Reading a nanobody interface on ribonuclease VapC

The target is ribonuclease VapC from a Nitrospirota bacterium, possibly a single domain of the full protein.

Target sequence: MNDYLLDSDVIIWFLRGKKEVVAFLKNLPKERLLGCSPLSIIEIKLGVRKGEEDATNQFFNALKIWEMDREIAEEAAGYIVSYRKKGIALDFVDATIAATCKLRNLTLLTYNSDHYPMQDIAKYKMPQLTM

Starting nanobody sequence: EVQLVESGGGLVQPGGSLRLSCAASGSISDIGALAWYRQAPGKGRELVAGINPLDRITYADSVKGRFTISRDNAKNTLYLQMNSLRPEDTAVYYCAFKDLRLGVPGGRMYWGQGTLVTVSS

In silico complex, binder last:
Amino acid sequence: MNDYLLDSDVIIWFLRGKKEVVAFLKNLPKERLLGCSPLSIIEIKLGVRKGEEDATNQFFNALKIWEMDREIAEEAAGYIVSYRKKGIALDFVDATIAATCKLRNLTLLTYNSDHYPMQDIAKYKMPQLTM
Amino acid sequence: EVQLVESGGGLVQPGGSLRLSCAASGSISDIGALAWYRQAPGKGRELVAGINPLDRITYADSVKGRFTISRDNAKNTLYLQMNSLRPEDTAVYYCAFKDLRLGVPGGRMYWGQGTLVTVSS
């Protein structure tokens, strides 16, 4: 059973208190790590409002941070080049997240699954969001 | 507004046990962290045990295997079971709640007034 990697959108929904996401993440198997890419830290902190920095930091302390190394960078580049040849422009962050999931055997949790066209990573079927 | 009240501290001999309780009043967010901190005389406040916002438990290395954090959601109460107590566990123990919801000003940290634990012969 794979550990989990949270995409930035899932983290934001959790921190906004979206009930479906909060319940879902709290009910994931306790023996599995929940983590994120350091790129998600960047993305989320760019949007953090005054007074939210400390809460955001404490949330990231609850996650395993799957660091980027040369192996992941080379795999992300491979994804970008390969999909460009197919006419698909992968975002830099999405390719890195996908590479991390592949090389660390992680299941990706995202509501943006159409940003991850590759078939060699596991993607979790997320609970449907309600308005 | 959240208020936290600790109880259960006291004087105990080395090797003894105590159970600390923290009763919370008010509405506690379901995306927050609950923790016990302690402060020994002349030292800074340090984390002892916590339940993070994903309901995962952590312990300081110095208390692993001896202390157990738990909670009773029906009673809105956090517990710390302390076994095999040592003189270096002597401190004021504080219950804390950190609300992590975005849009809450300051990601507010709420503290109890503390309960004294003294471990000595």

The site lies mostly on helices and loops. One stretch of the target, from F14 to L34, mixes nonpolar side chains with basic ones such as K26, K30 and R32. Another, from R49 to L63, includes the acidic E52 and D54 and the nonpolar A55, F59 and A62.

All structures and binding outcomes here are computed, not measured. Residues are numbered sequentially along each chain, without an antibody numbering scheme. Every mutation is in the nanobody, and each mutant is compared with the parent sequence, meaning the best design so far. The starting nanobody has no reliably modelled position on the target.

What does R56->K, in CDR2, do to the starting nanobody?

Result: The mutant is expected to be a weaker binder. Lysine keeps the positive charge but offers fewer hydrogen bond donors than arginine. Neither version docks convincingly, so no particular contact can be blamed.

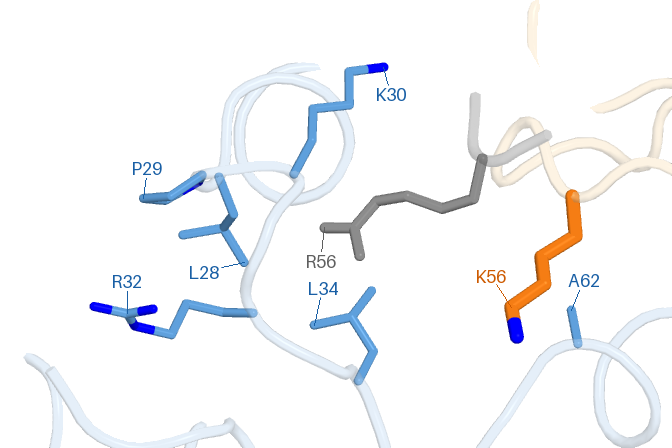
R56->K near target P29, K30, R32 and L34, with the old side chain in gray, the new one in orange and target residues in blue. The close-ups each come from a single predicted structure, whose polar contacts are dashed; some don't hold up in repeat predictions, and the text doesn't count them.

How does D30->I in CDR1 fare?

Result: Weaker binding is predicted. A small acidic side chain becomes a branched, nonpolar one, but the nanobody's placement remains uncertain and leaves the decline unexplained.

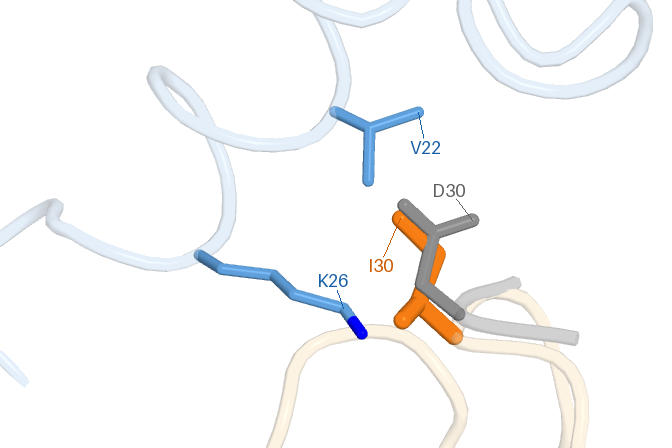
D30->I with target V22 and K26.

What about I31->F, also in CDR1?

Result: This mutant is expected to be a weaker binder than the parent sequence. The position stays hydrophobic while gaining a bulky ring, and there is still no dependable pose from which to read contacts.

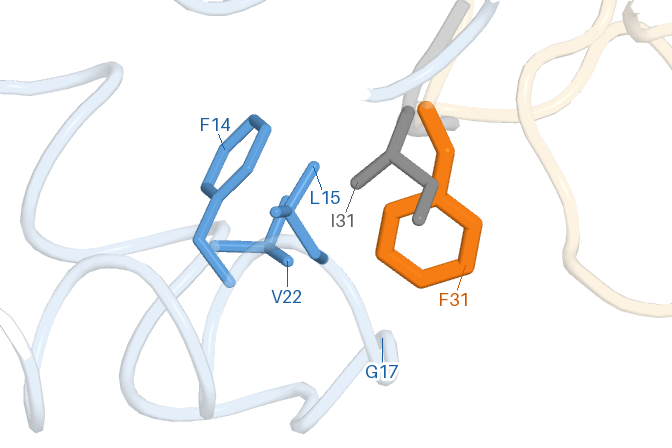
I31->F with target F14, L15, G17 and V22.

What happens with R101->P in CDR3?

Result: A weaker binder is expected. Proline removes a charge and restricts the loop's backbone. Either could matter, and without a settled complex the two cannot be separated.

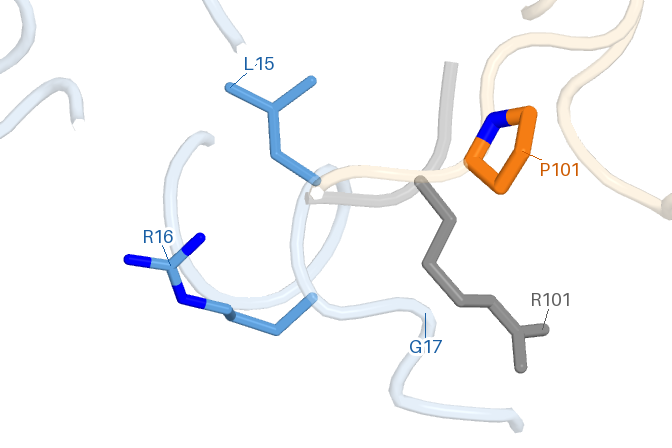
R101->P with target L15, R16 and G17.

How does G106->N, further along CDR3, compare?

Result: Predicted binding is about the same, and the parent sequence is kept. Replacing flexible glycine with a small polar residue leaves the docking unresolved.

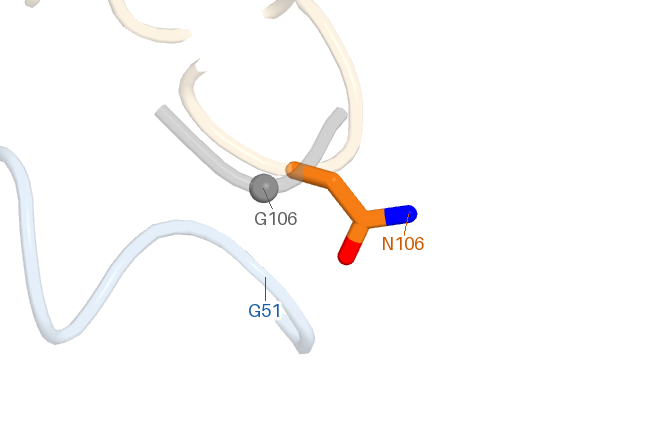
G106->N with target G51.

What follows from R56->S in CDR2?

Result: The serine mutant is expected to bind more weakly. It gives up both reach and charge, and again cannot be placed with confidence. Lysine also fell short here, which suggests that charge alone does not account for the preference for arginine.

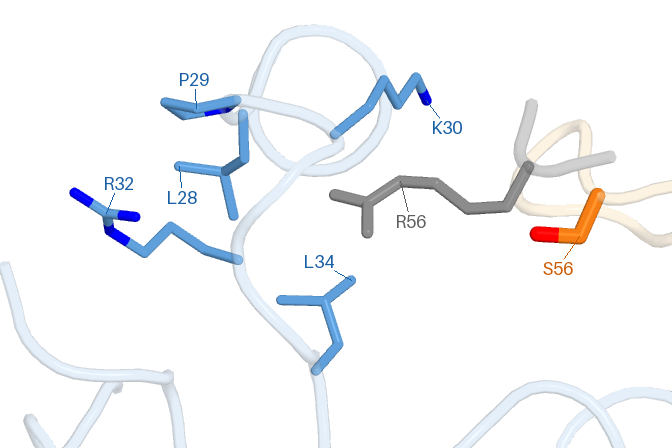
R56->S with target P29, K30, R32 and L34.

What is the effect of L54->F in CDR2?

Result: This mutant is expected to be a stronger binder and becomes the parent sequence. The nanobody now has a well-defined pose, with its F54 nestled among target F14, L25, L34, F59, A62 and L63. These form a nonpolar pocket that includes two aromatic rings. A broad, flat phenylalanine probably fills it more fully than leucine can, anchoring the surrounding loops.

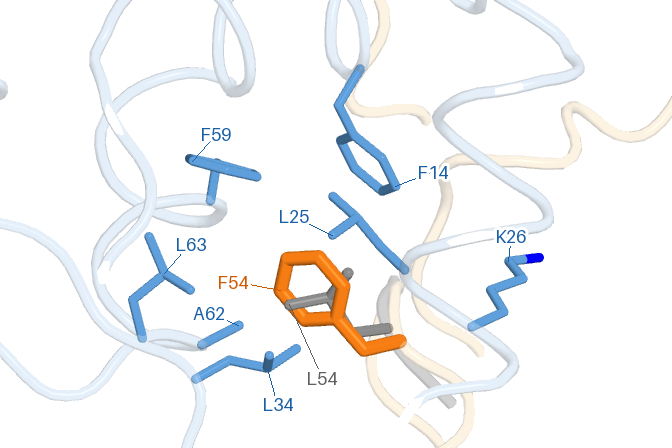
L54->F with target F14, L25, L34, F59, A62 and L63.

With F54 in place, what does I31->L in CDR1 do?

Result: A much weaker binder is expected. The nanobody's I31 rests against target F14, L15 and V22, and with leucine the whole pose becomes unreliable. The two side chains are isomers, so shape is the likely cause: isoleucine branches next to the backbone, while leucine carries its bulk further out.

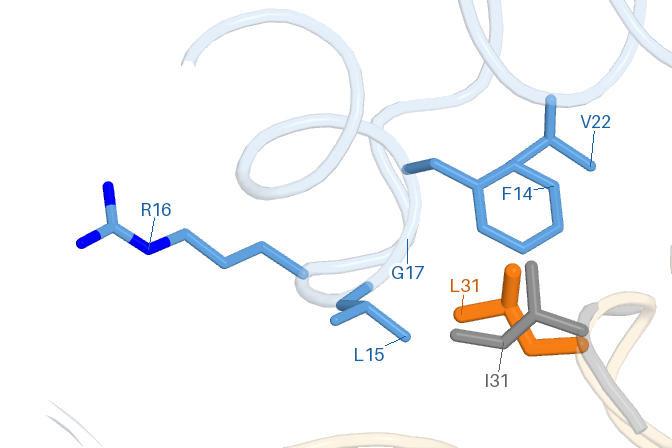
I31->L with target F14, L15 and V22.

How does D55->W in CDR2 turn out?

Result: The mutant is expected to be a weaker binder. In the parent sequence, D55 lies against target K26 and forms a salt bridge with it. Tryptophan cannot pair with that charge and needs far more room, and either change may explain why the pose is no longer trustworthy.

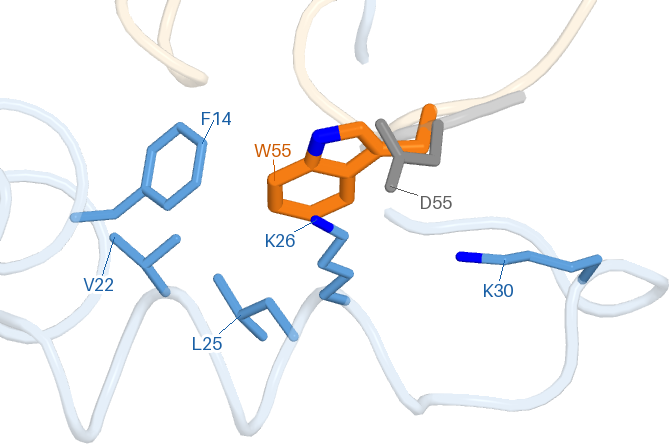
D55->W with target V22, L25, K26 and K30.

What does R56->K do in the parent sequence that carries F54?

Result: Binding is predicted to be far weaker. The nanobody's R56 hydrogen bonds to the backbone of target P29 and R32 and lies against K30 and L34. With lysine, no convincing pose remains. Arginine's flat guanidinium group can reach several backbone carbonyls at once, a role that lysine's single amino group and the short serine would probably fill poorly.

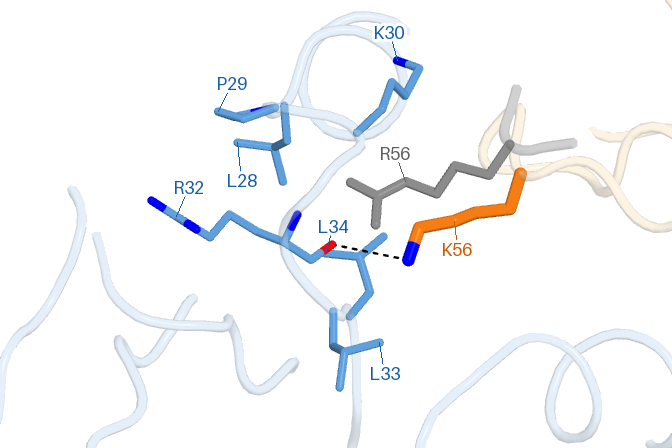
R56->K with target P29, K30, R32 and L34.

How does L100->I in CDR3 affect binding?

Result: The mutant is expected to bind about as well as the parent sequence, so L100 stays. Leucine touches target A55, whereas isoleucine touches L15, A55 and F59. This position appears to accept either shape, and a longer list of neighbors does not by itself improve the prediction.

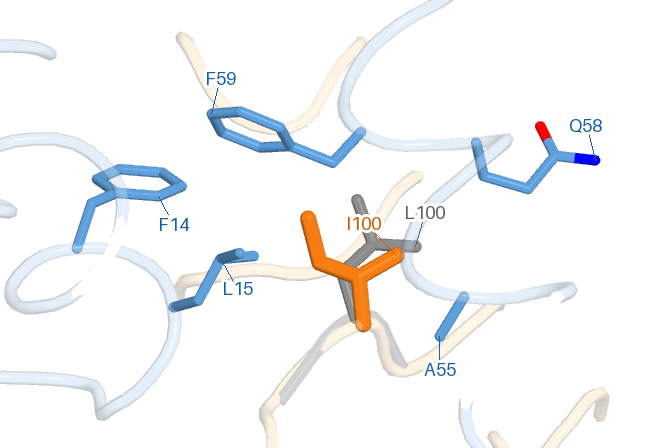
L100->I with target L15, A55 and F59.

What comes of F54->I in CDR2?

Result: This is expected to be a much weaker binder. The ring's contacts with target F14, L25, L34, F59, A62 and L63 give way to an uncertain placement, as with the original leucine. Being hydrophobic is apparently not enough, and the pocket seems to need the size and flatness of a ring.

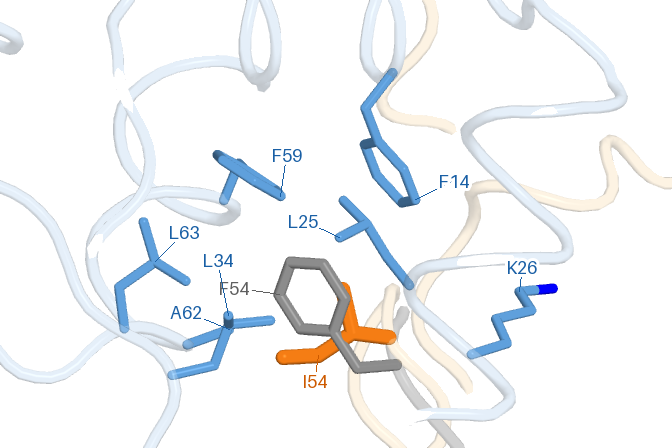
F54->I with target F14, L25, L34, F59, A62 and L63.

What about L102->R in CDR3?

Result: Expect a weaker binder. The nanobody's L102 sits against target L15, R16 and E52, and its backbone hydrogen bonds to the backbone of L15. The arginine mutant has no dependable pose. Although it might in principle pair with E52, it would also bring positive charge near R16 and replace a nonpolar partner for L15, which may cost more.

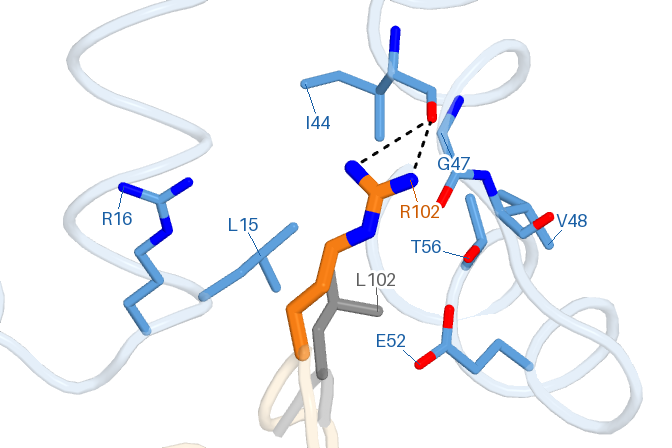
L102->R with target L15, R16 and E52.

How does F54->Y in CDR2 compare?

Result: The tyrosine mutant is expected to be a weaker binder. Its ring still meets target F14, L34, F59, A62 and L63, and it gains a hydrogen bond to the backbone of F59. However, the contact with L25 disappears, and the nanobody's R56 loses its hydrogen bond to the backbone of target R32. Accommodating the hydroxyl may shift the ring and its loop enough to outweigh the new bond.

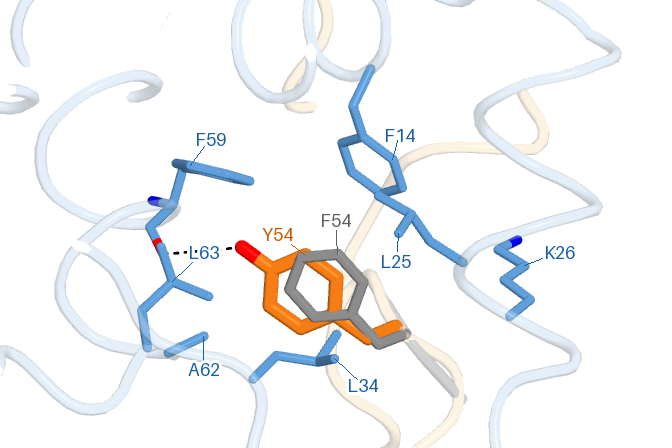
F54->Y with target F14, L25, L34, F59, A62 and L63.

What does K98->Q in CDR3 do?

Result: A stronger binder is expected, and Q98 is carried forward. Lysine forms a salt bridge with target D54 and touches Q58, while glutamine keeps only the Q58 contact. The contacts alone do not explain the gain. One possibility is that partly burying the lysine's charge costs more than the salt bridge returns.

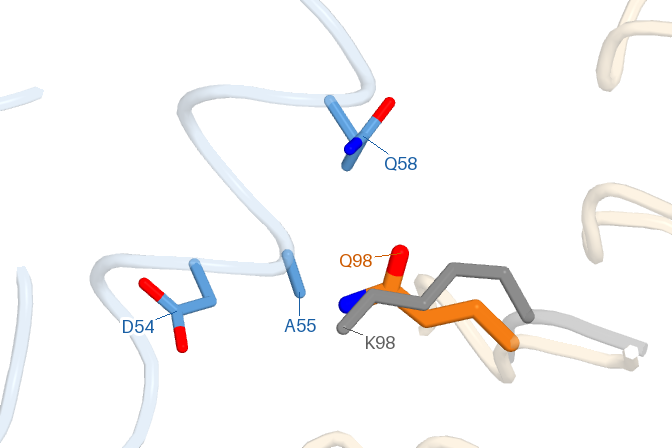
K98->Q with target D54, A55 and Q58.

What is the outcome of A33->I in CDR1?

Result: The mutant is expected to be a stronger binder and takes over as the parent sequence. Alanine has no consistent contact with the target, and isoleucine only grazes target Q58. Meanwhile, the nanobody's Q98 gains a hydrogen bond to target D54. The benefit may therefore be indirect, with the larger side chain filling space between the loops and helping to position Q98.

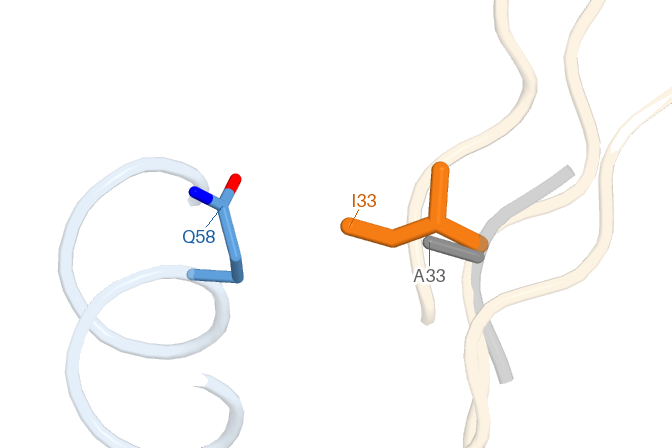
A33->I with target Q58.

How does I31->V in CDR1 fare?

Result: Stronger binding is predicted, and V31 is kept. Valine retains the contacts with target F14, L15 and V22 and drops the one with G17, while the neighboring nanobody residue D30 comes to rest against V22. Valine branches like isoleucine but is one carbon smaller, which may let CDR1 settle closer. A snug space would also fit the weaker predictions for leucine and phenylalanine, although phenylalanine was tried only before there was a reliable pose.

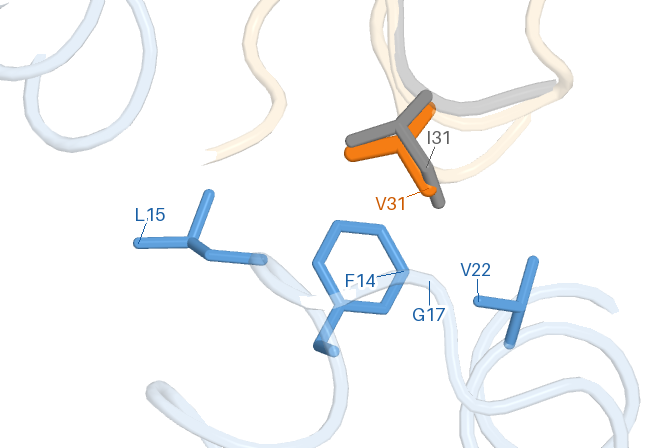
I31->V with target F14, L15, G17 and V22.

The best design overall carries I31->V + A33->I + L54->F + K98->Q. It is expected to be a much stronger binder than the starting nanobody, and its interface is modelled with confidence.

Final nanobody sequence: EVQLVESGGGLVQPGGSLRLSCAASGSISDVGILAWYRQAPGKGRELVAGINPFDRITYADSVKGRFTISRDNAKNTLYLQMNSLRPEDTAVYYCAFQDLRLGVPGGRMYWGQGTLVTVSS

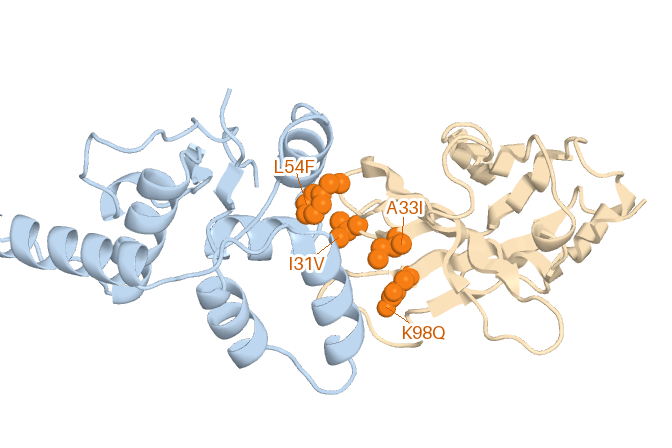
The final complex, with the target in pale blue, the nanobody in pale orange and the side chains that differ from the start as orange spheres.

What the predictions favor on this target begins with close nonpolar fit. Nanobody position 54 does best as phenylalanine, in the pocket formed by target F14, L25, L34, F59, A62 and L63, with nanobody N52 and P53 alongside. Position 31 favors a small side chain branched next to the backbone, with valine best against target F14, L15 and V22. In CDR3, position 100 accepts leucine or isoleucine near target A55, and L102 supplies both packing and a backbone hydrogen bond to target L15.

Around this core, the predictions favor specific polar partners. Nanobody D55 pairs with target K26, and R56 bonds to the backbone of target P29 and R32, remaining the preferred residue despite the like charge of K30 nearby. Position 98 favors neutral glutamine facing target D54, supported perhaps by isoleucine at 33. Backbone hydrogen bonds from nanobody D30, F54 and G103 to target K26, K30 and E52, respectively, add to the modelled interface.

On the same computed evidence, avoid leucine, isoleucine or tyrosine at nanobody position 54, leucine or phenylalanine at 31, tryptophan at 55, lysine or serine at 56, and arginine at 102. Isoleucine at 30 and proline at 101 are also disfavored, though they were tested only in the poorly docked starting nanobody. An extra contact, hydrogen bond or salt bridge does not guarantee stronger predicted binding here, and the fit of each side chain appears to matter more.